Notebook on a nanobody against an archaeal HTH hxlR-type domain

The target was an HTH hxlR-type domain-containing protein from a Euryarchaeota archaeon. Every structure and binding outcome below came from a structure prediction model; nothing was measured at the bench, and whether any of these designs really binds is unknown.

Target sequence: MDNLSTEVCDPRYGEVDNILEQLTKSKALHILMILDRSNRPVRFSELKDILDAPSTTVSRRLKELEDCDLIQREKDDEGRLTLYGPTEDTESLSPIMELLFDWVSVRFERNGE

The binder was a nanobody of 122 residues. Numbering runs sequentially along each chain as shown.

Starting design: QVQLVESGGGLVQAGGSLRLSCAASGSTSDIAAMGWYRQAPGKQRELVAVISRFGITKYADSVEGRSTISSDNAKNTVYLQLSSLKPEDTAVYYCNAKTIDILRGFKSERYWGQGTQVTVSS

In the predicted complex, the starting nanobody sat against target helix residues from H30 to R37 and from E98 to R107, and against the tail from E109 to E113. Its CDR3 supplied the greasy part: I102 packed on target M33, I34 and F101, F106 on H30, M33 and I34, L103 on I34 and R37, and I100 on F101. CDR2 faced a more acidic strip. There S52 hydrogen-bonded to D102, R53 paired with E98 while lying close to the like-charged R37, F54 packed on E98 and D102, and I56 covered D102, W103 and V106. The side chain of K58 hydrogen-bonded to the target backbone at R107 and E109. The framework helped at the tail, with Y37 hydrogen-bonded to E109, L47 and E46 against N111, and R45 joined to G112 backbone to backbone. Binder R110 bridged E109 and E113. Each mutant below was compared with the working design of that moment, beginning with this one.

1. Grafting F54K and G105Y onto the working design loosened its predicted grip on the target. In CDR2, F54 had packed on target E98 and D102, and its backbone had hydrogen-bonded to D102. In CDR3, G105 only grazed I50. The model settled on no placement for the mutant, so the new contacts are unknown. Lysine's positive charge should suit two acids, so the bulk of tyrosine in place of glycine may have been the problem, but the edits were not separated. Neither was kept.

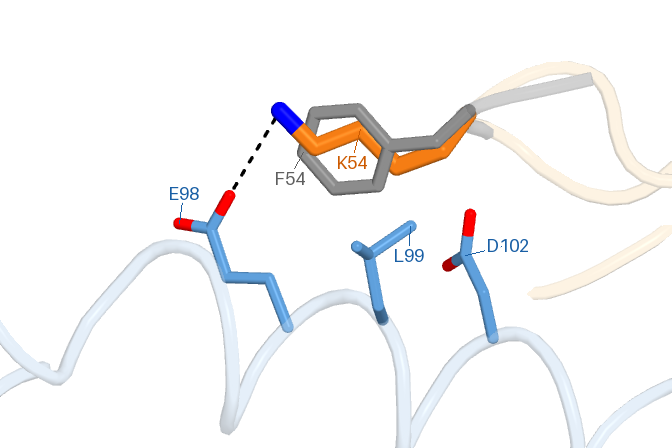
Close-up of F54K, with the old side chain in gray, the new one in orange and target residues E98, L99 and D102 in blue. Only one of the repeated predictions is pictured each time, with dashes for its possible hydrogen bonds; the discussion ignores those that don't recur across predictions.

2. Computationally, the mutant carrying I102F and G105F bound far less favorably than the working design. I102 had been the CDR3 side chain lying among target M33, I34 and F101, with G105 nearby at the edge of I50. No reliable pose emerged. Phenylalanine is as greasy as this patch, so polarity cannot explain the loss; two larger side chains may simply have been too much to fit. The working design stayed as it was.

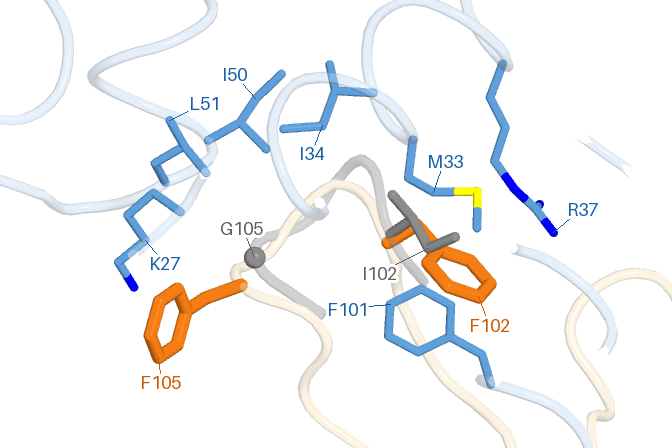
Close-up of I102F and G105F near target residues M33, I34, I50 and F101.

3. Scored S52R with I56V. Predicted verdict: a large loss. Both residues are in CDR2. S52 had hydrogen-bonded to target D102 and packed on it, while I56 had covered D102, W103 and V106. The mutant's contacts could not be placed with any certainty. Arginine's charge is opposite to that of D102, yet it is far larger than serine, and that size may have cost more than the charge gave. Valine's smaller surface could also have contributed. Both edits were dropped.

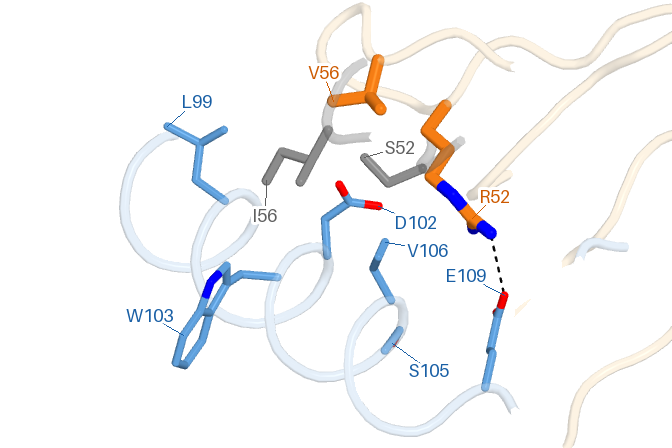
Close-up of S52R and I56V beside target residues D102, W103 and V106.

4. Grafting I102V onto the working design left its predicted grip on the target about unchanged. V102 still packed on target M33, I34 and F101, and it also reached R37. Elsewhere, L47 gained contact with N111 and F54 with L99, while W112 lost E113. Valine is only slightly smaller than isoleucine and just as greasy, which probably explains why so little changed. With no gain to carry forward, I102 remained.

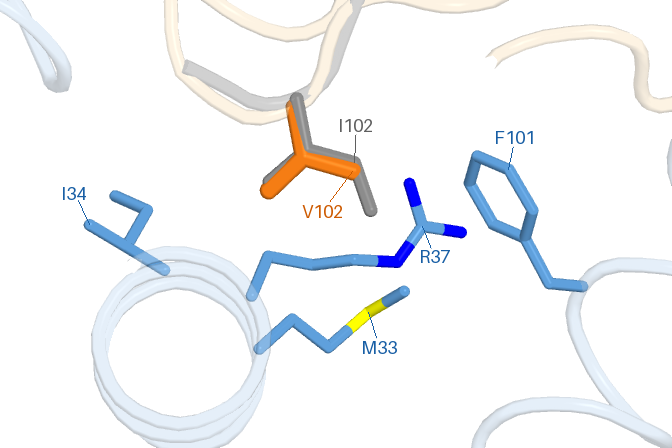
Close-up of I102V among target residues M33, I34, R37 and F101.

5. Computationally, the mutant carrying V50K bound far less favorably than the working design. V50, in CDR2, had packed on target E109. Lysine might have been expected to pair with that acid, but the model found no dependable pose. This was a single edit, so the predicted loss belongs to it. Probably a compact greasy side chain suits this spot better than a long charged one, even with an acid close by. V50 was retained.

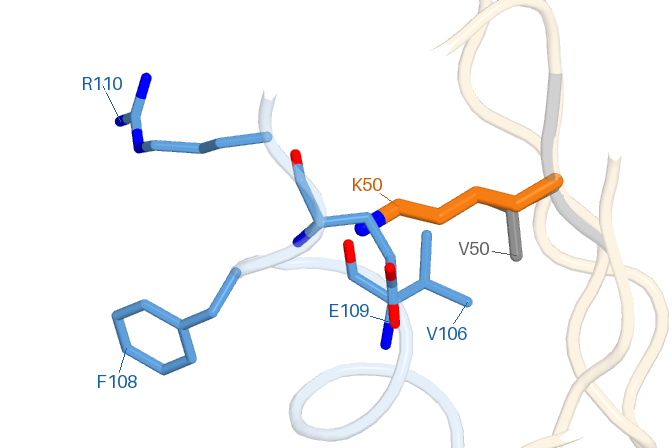
Close-up of V50K laid onto the earlier design's pose, near target residues V106 and E109.

6. Scored K98T with I102Q. Predicted verdict: a large loss. K98, in CDR3, had made only slight contact with target S105 and E109, whereas I102 had been buried against M33, I34 and F101. The mutant's arrangement stayed unresolved. Glutamine brings a polar amide to a greasy patch, which is a likely source of trouble, though the loss of lysine's charge near E109 could have added to it. The working design was unchanged.

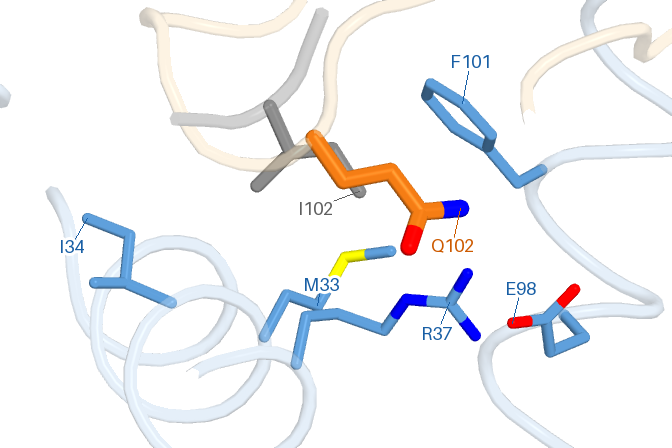
Close-up of I102Q near target residues M33, I34 and F101.

7. Grafting S52F and R53Y onto the working design greatly loosened its predicted grip on the target. S52 had held D102 by a hydrogen bond, and R53 had paired with E98 while crowding the like-charged R37. Nothing trustworthy could be read from the mutant's pose. As with arginine at 52, phenylalanine is much bulkier than serine, so a lack of room there is a reasonable guess. The share owed to R53Y is unknown. Neither edit went forward.

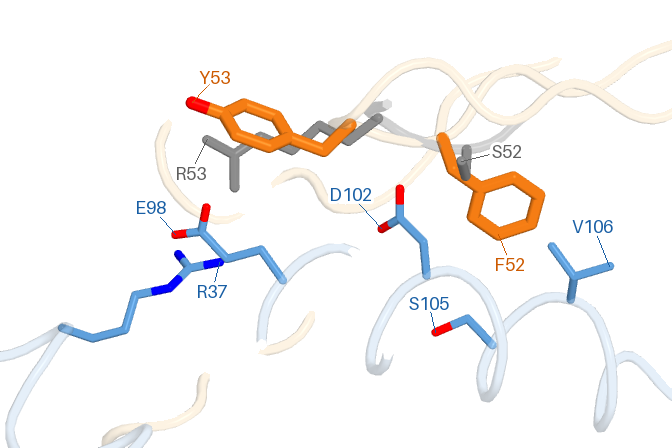
Close-up of S52F and R53Y near target residues R37, E98 and D102.

8. Computationally, the mutant carrying I51F and R110K bound less favorably than the working design. I51, in CDR2, had only brushed target V106, while R110, in CDR3, had formed salt bridges with E109 and E113. The new contacts were not resolved. Lysine keeps the positive charge, so loss of charge does not explain the result; the added bulk of F51 may, but no mutant tested the two apart. I51 and R110 stayed.

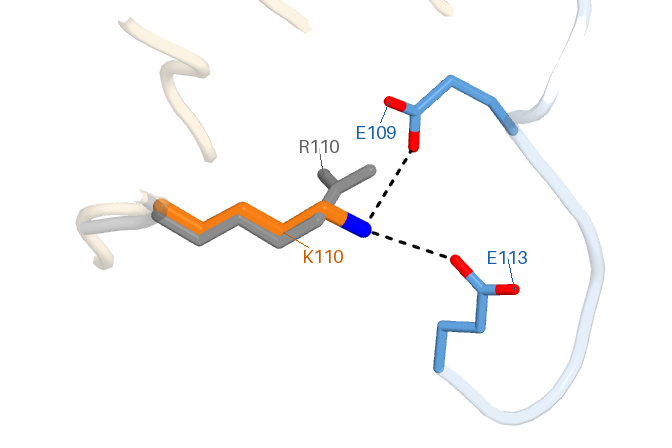
Close-up of R110K near target residues E109 and E113.

9. Scored M34R with R53P. Predicted verdict: gain. Position 34, in CDR1, had no steady target contact before or after. At 53, the salt bridge to target E98 and the uneasy closeness to R37 both disappeared, leaving proline just touching D102. F54 gained L99, K98 gained a salt bridge with E109, and W112 lost E113. The new K98 pairing may have helped offset the lost one, but the contacts do not show which edit mattered. Both were carried forward, making this the working design.

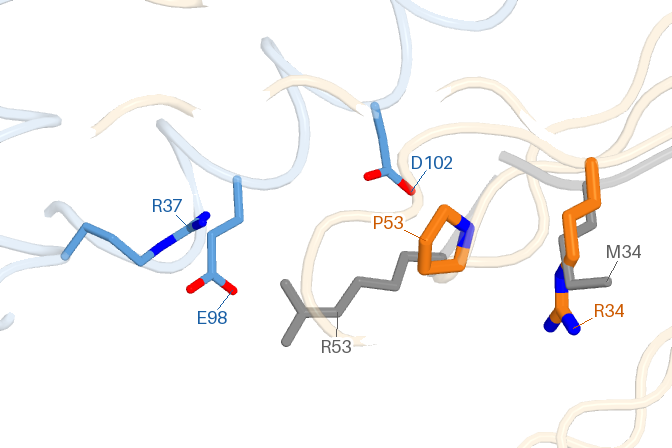
Close-up of M34R and R53P near target residues R37, E98 and D102.

10. Grafting P53R and I56P onto the working design greatly loosened its predicted grip on the target. The first edit restored the original arginine; the second replaced the CDR2 isoleucine that had covered target D102, W103 and V106. The mutant had no well-defined pose. Since R53 had been present in the starting design, I56P is the likelier culprit: proline is rigid and gives up isoleucine's greasy reach. That remains a suspicion, because M34R had since changed the background. P53 and I56 were kept.

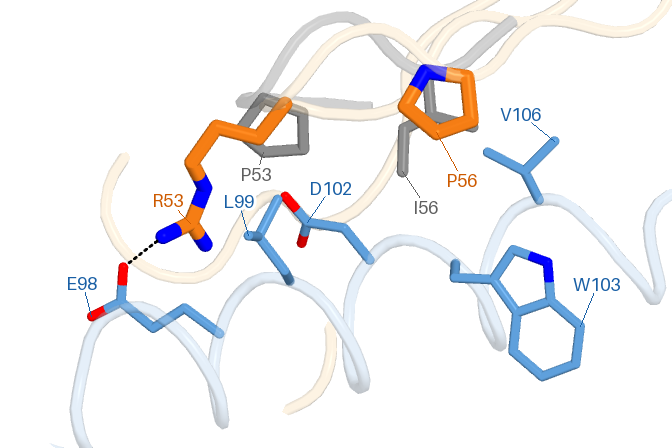
Close-up of P53R and I56P near target residues E98, D102, W103 and V106.

11. Computationally, the mutant carrying I100L and F106Y bound far less favorably than the working design. Both positions belong to CDR3. I100 had packed on target F101, and F106 on H30, M33 and I34. The replacements could not be placed with assurance. Leucine is as greasy as isoleucine but differently shaped, and tyrosine adds a polar hydroxyl to a largely greasy surface. Either change might have hurt. Both were set aside.

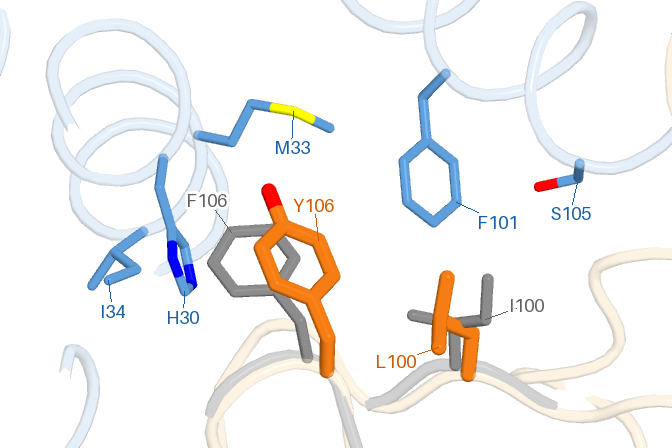
Close-up of I100L and F106Y near target residues H30, M33, I34 and F101.

12. Scored A33V. Predicted verdict: gain. In CDR1, A33 had only skimmed target S105 and E109; V33 packed on S105, V106 and E109. Y37 and W112 also gained contact with E113, while F106 lost I34. As a lone edit, A33V can take the credit. The likely reason is modest: valine's extra greasy surface filled space that alanine had left partly empty. V33 joined R34 and P53 in the working design.

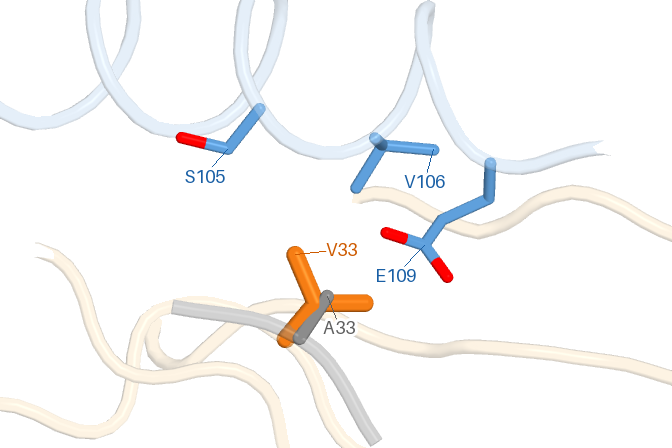
Close-up of A33V against target residues S105, V106 and E109.

13. Grafting G105A and F106Y onto the working design loosened its predicted grip on the target. The edited residues themselves hardly shifted: A105 still grazed target I50, and Y106 kept its packing on H30 and F101. The losses were at their CDR3 neighbors, where I102 let go of I34 and L103 of R37. The small changes may have disturbed how the loop lay, but the contacts do not say which edit was responsible. G105 and F106 remained.

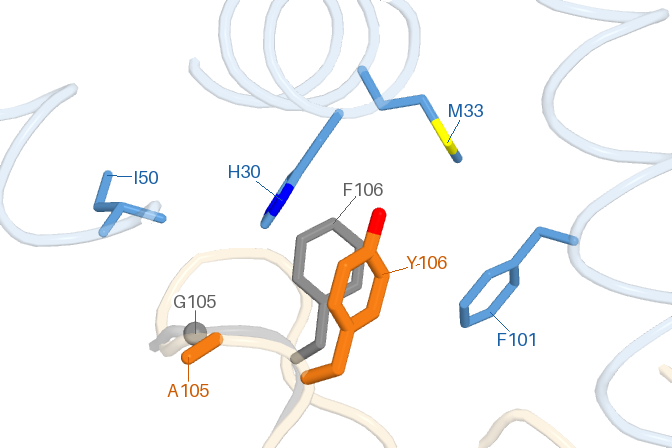
Close-up of G105A and F106Y near target residues H30, I50 and F101.

14. Computationally, the mutant carrying D30N and F54R bound more favorably than the working design. In CDR1, residue 30 just touched target R37 both before and after. In CDR2, R54 kept the packing on E98 and D102 and the backbone hydrogen bond to D102, gave up L99, and added salt bridges to both acids, despite lying close to the like-charged R37. A32 gained F101 and L47 packed on E109. Opposite charges probably helped, though lysine at 54 had failed alongside G105Y in an earlier background. Both edits were carried forward.

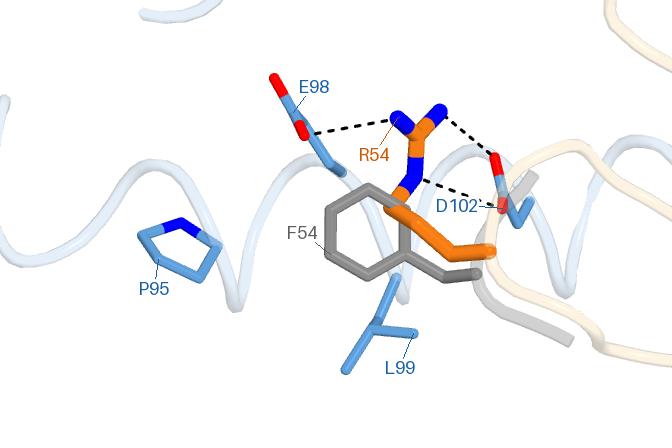
Close-up of F54R near target residues E98, L99 and D102.

15. Scored T57N. Predicted verdict: neutral. This CDR2 residue made light contact with target V106 as threonine and again as asparagine. The one listed change was elsewhere, where L103 lost S38. Swapping one small polar side chain for another at the rim probably had little to act on. T57 stayed in the working design.

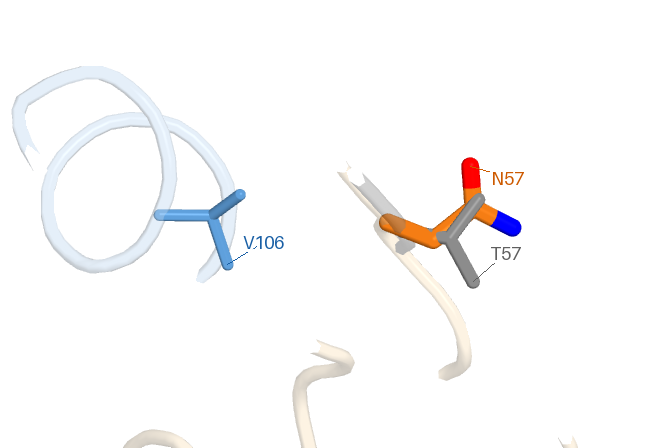
Close-up of T57N near target residue V106.

16. Grafting R54M and I100F onto the working design greatly loosened its predicted grip on the target. M54 still packed on target E98 and D102, regained L99 and kept the backbone hydrogen bond to D102, but it could not form the salt bridges. F100 still packed on F101, while neighboring I102 lost that contact. Losing the charge pairing is a plausible reason, but the larger residue at 100 may share the blame. R54 and I100 were kept.

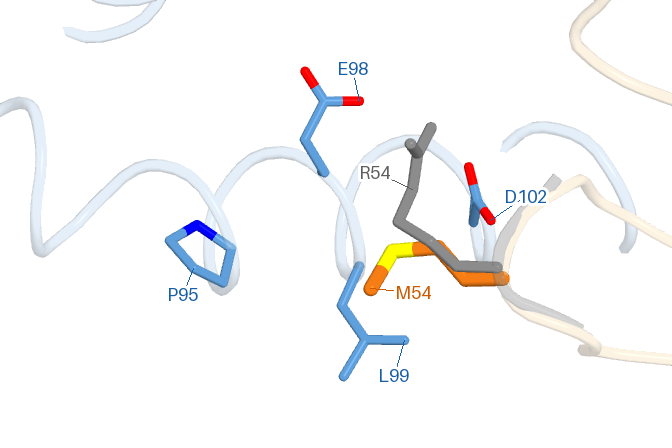
Close-up of R54M near target residues E98, L99 and D102.

17. Computationally, the mutant carrying I102Q bound less favorably than the working design. Q102 held on to target F101 but lost M33 and I34. Here the edit stood alone, so the predicted loss is its own, and a polar amide facing a greasy patch is the natural explanation. I102 was kept.

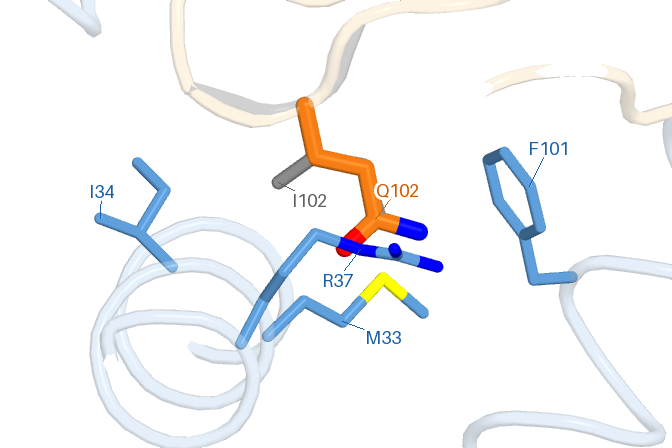
Close-up of I102Q near target residues M33, I34, R37 and F101.

The best design overall was therefore the one reached with D30N and F54R. Relative to the start it carried D30N, A33V, M34R, R53P and F54R, and its predicted binding was far better, with an interface the model placed confidently.

Final design: QVQLVESGGGLVQAGGSLRLSCAASGSTSNIAVRGWYRQAPGKQRELVAVISPRGITKYADSVEGRSTISSDNAKNTVYLQLSSLKPEDTAVYYCNAKTIDILRGFKSERYWGQGTQVTVSS

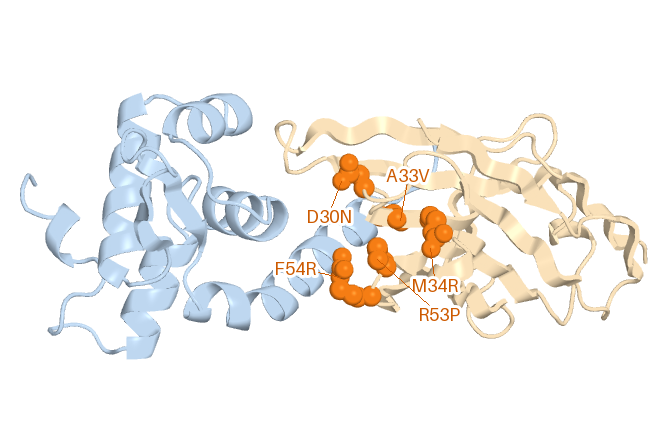
The whole final complex, with the target in pale blue, the binder in pale orange and the side chains that differ from the start as orange spheres.

What the predictions favor against this target is a greasy CDR3 combined with a CDR2 that answers acids. At binder position 102, facing target M33, I34 and F101, they favor isoleucine or valine. Glutamine alone cost binding, and phenylalanine failed alongside G105F. I100 and F106 support the same region; every replacement tried there lost, though always in a pair. Glycine at 105 looks safest, since alanine, phenylalanine and tyrosine all appeared in losing pairs.

Around target E98 and D102, arginine at 54 is favored for its charge pairing, with the reservation that it arrived together with D30N. Serine at 52 should probably stay small, as both large replacements lost in company. I56 is best left as a greasy cover for D102 and V106. Proline at 53 was accepted alongside M34R, but its own effect is unknown.

Near target E109, the clearest lessons come from single edits: valine is favored over alanine at 33, and valine over lysine at 50. An acid nearby does not by itself make a positive side chain welcome. R110 remains the sensible partner for E109 and E113, although lysine was never tried there alone. The framework contacts from Y37, R45, E46, L47 and W112, along with K58, were never edited, so they are best preserved.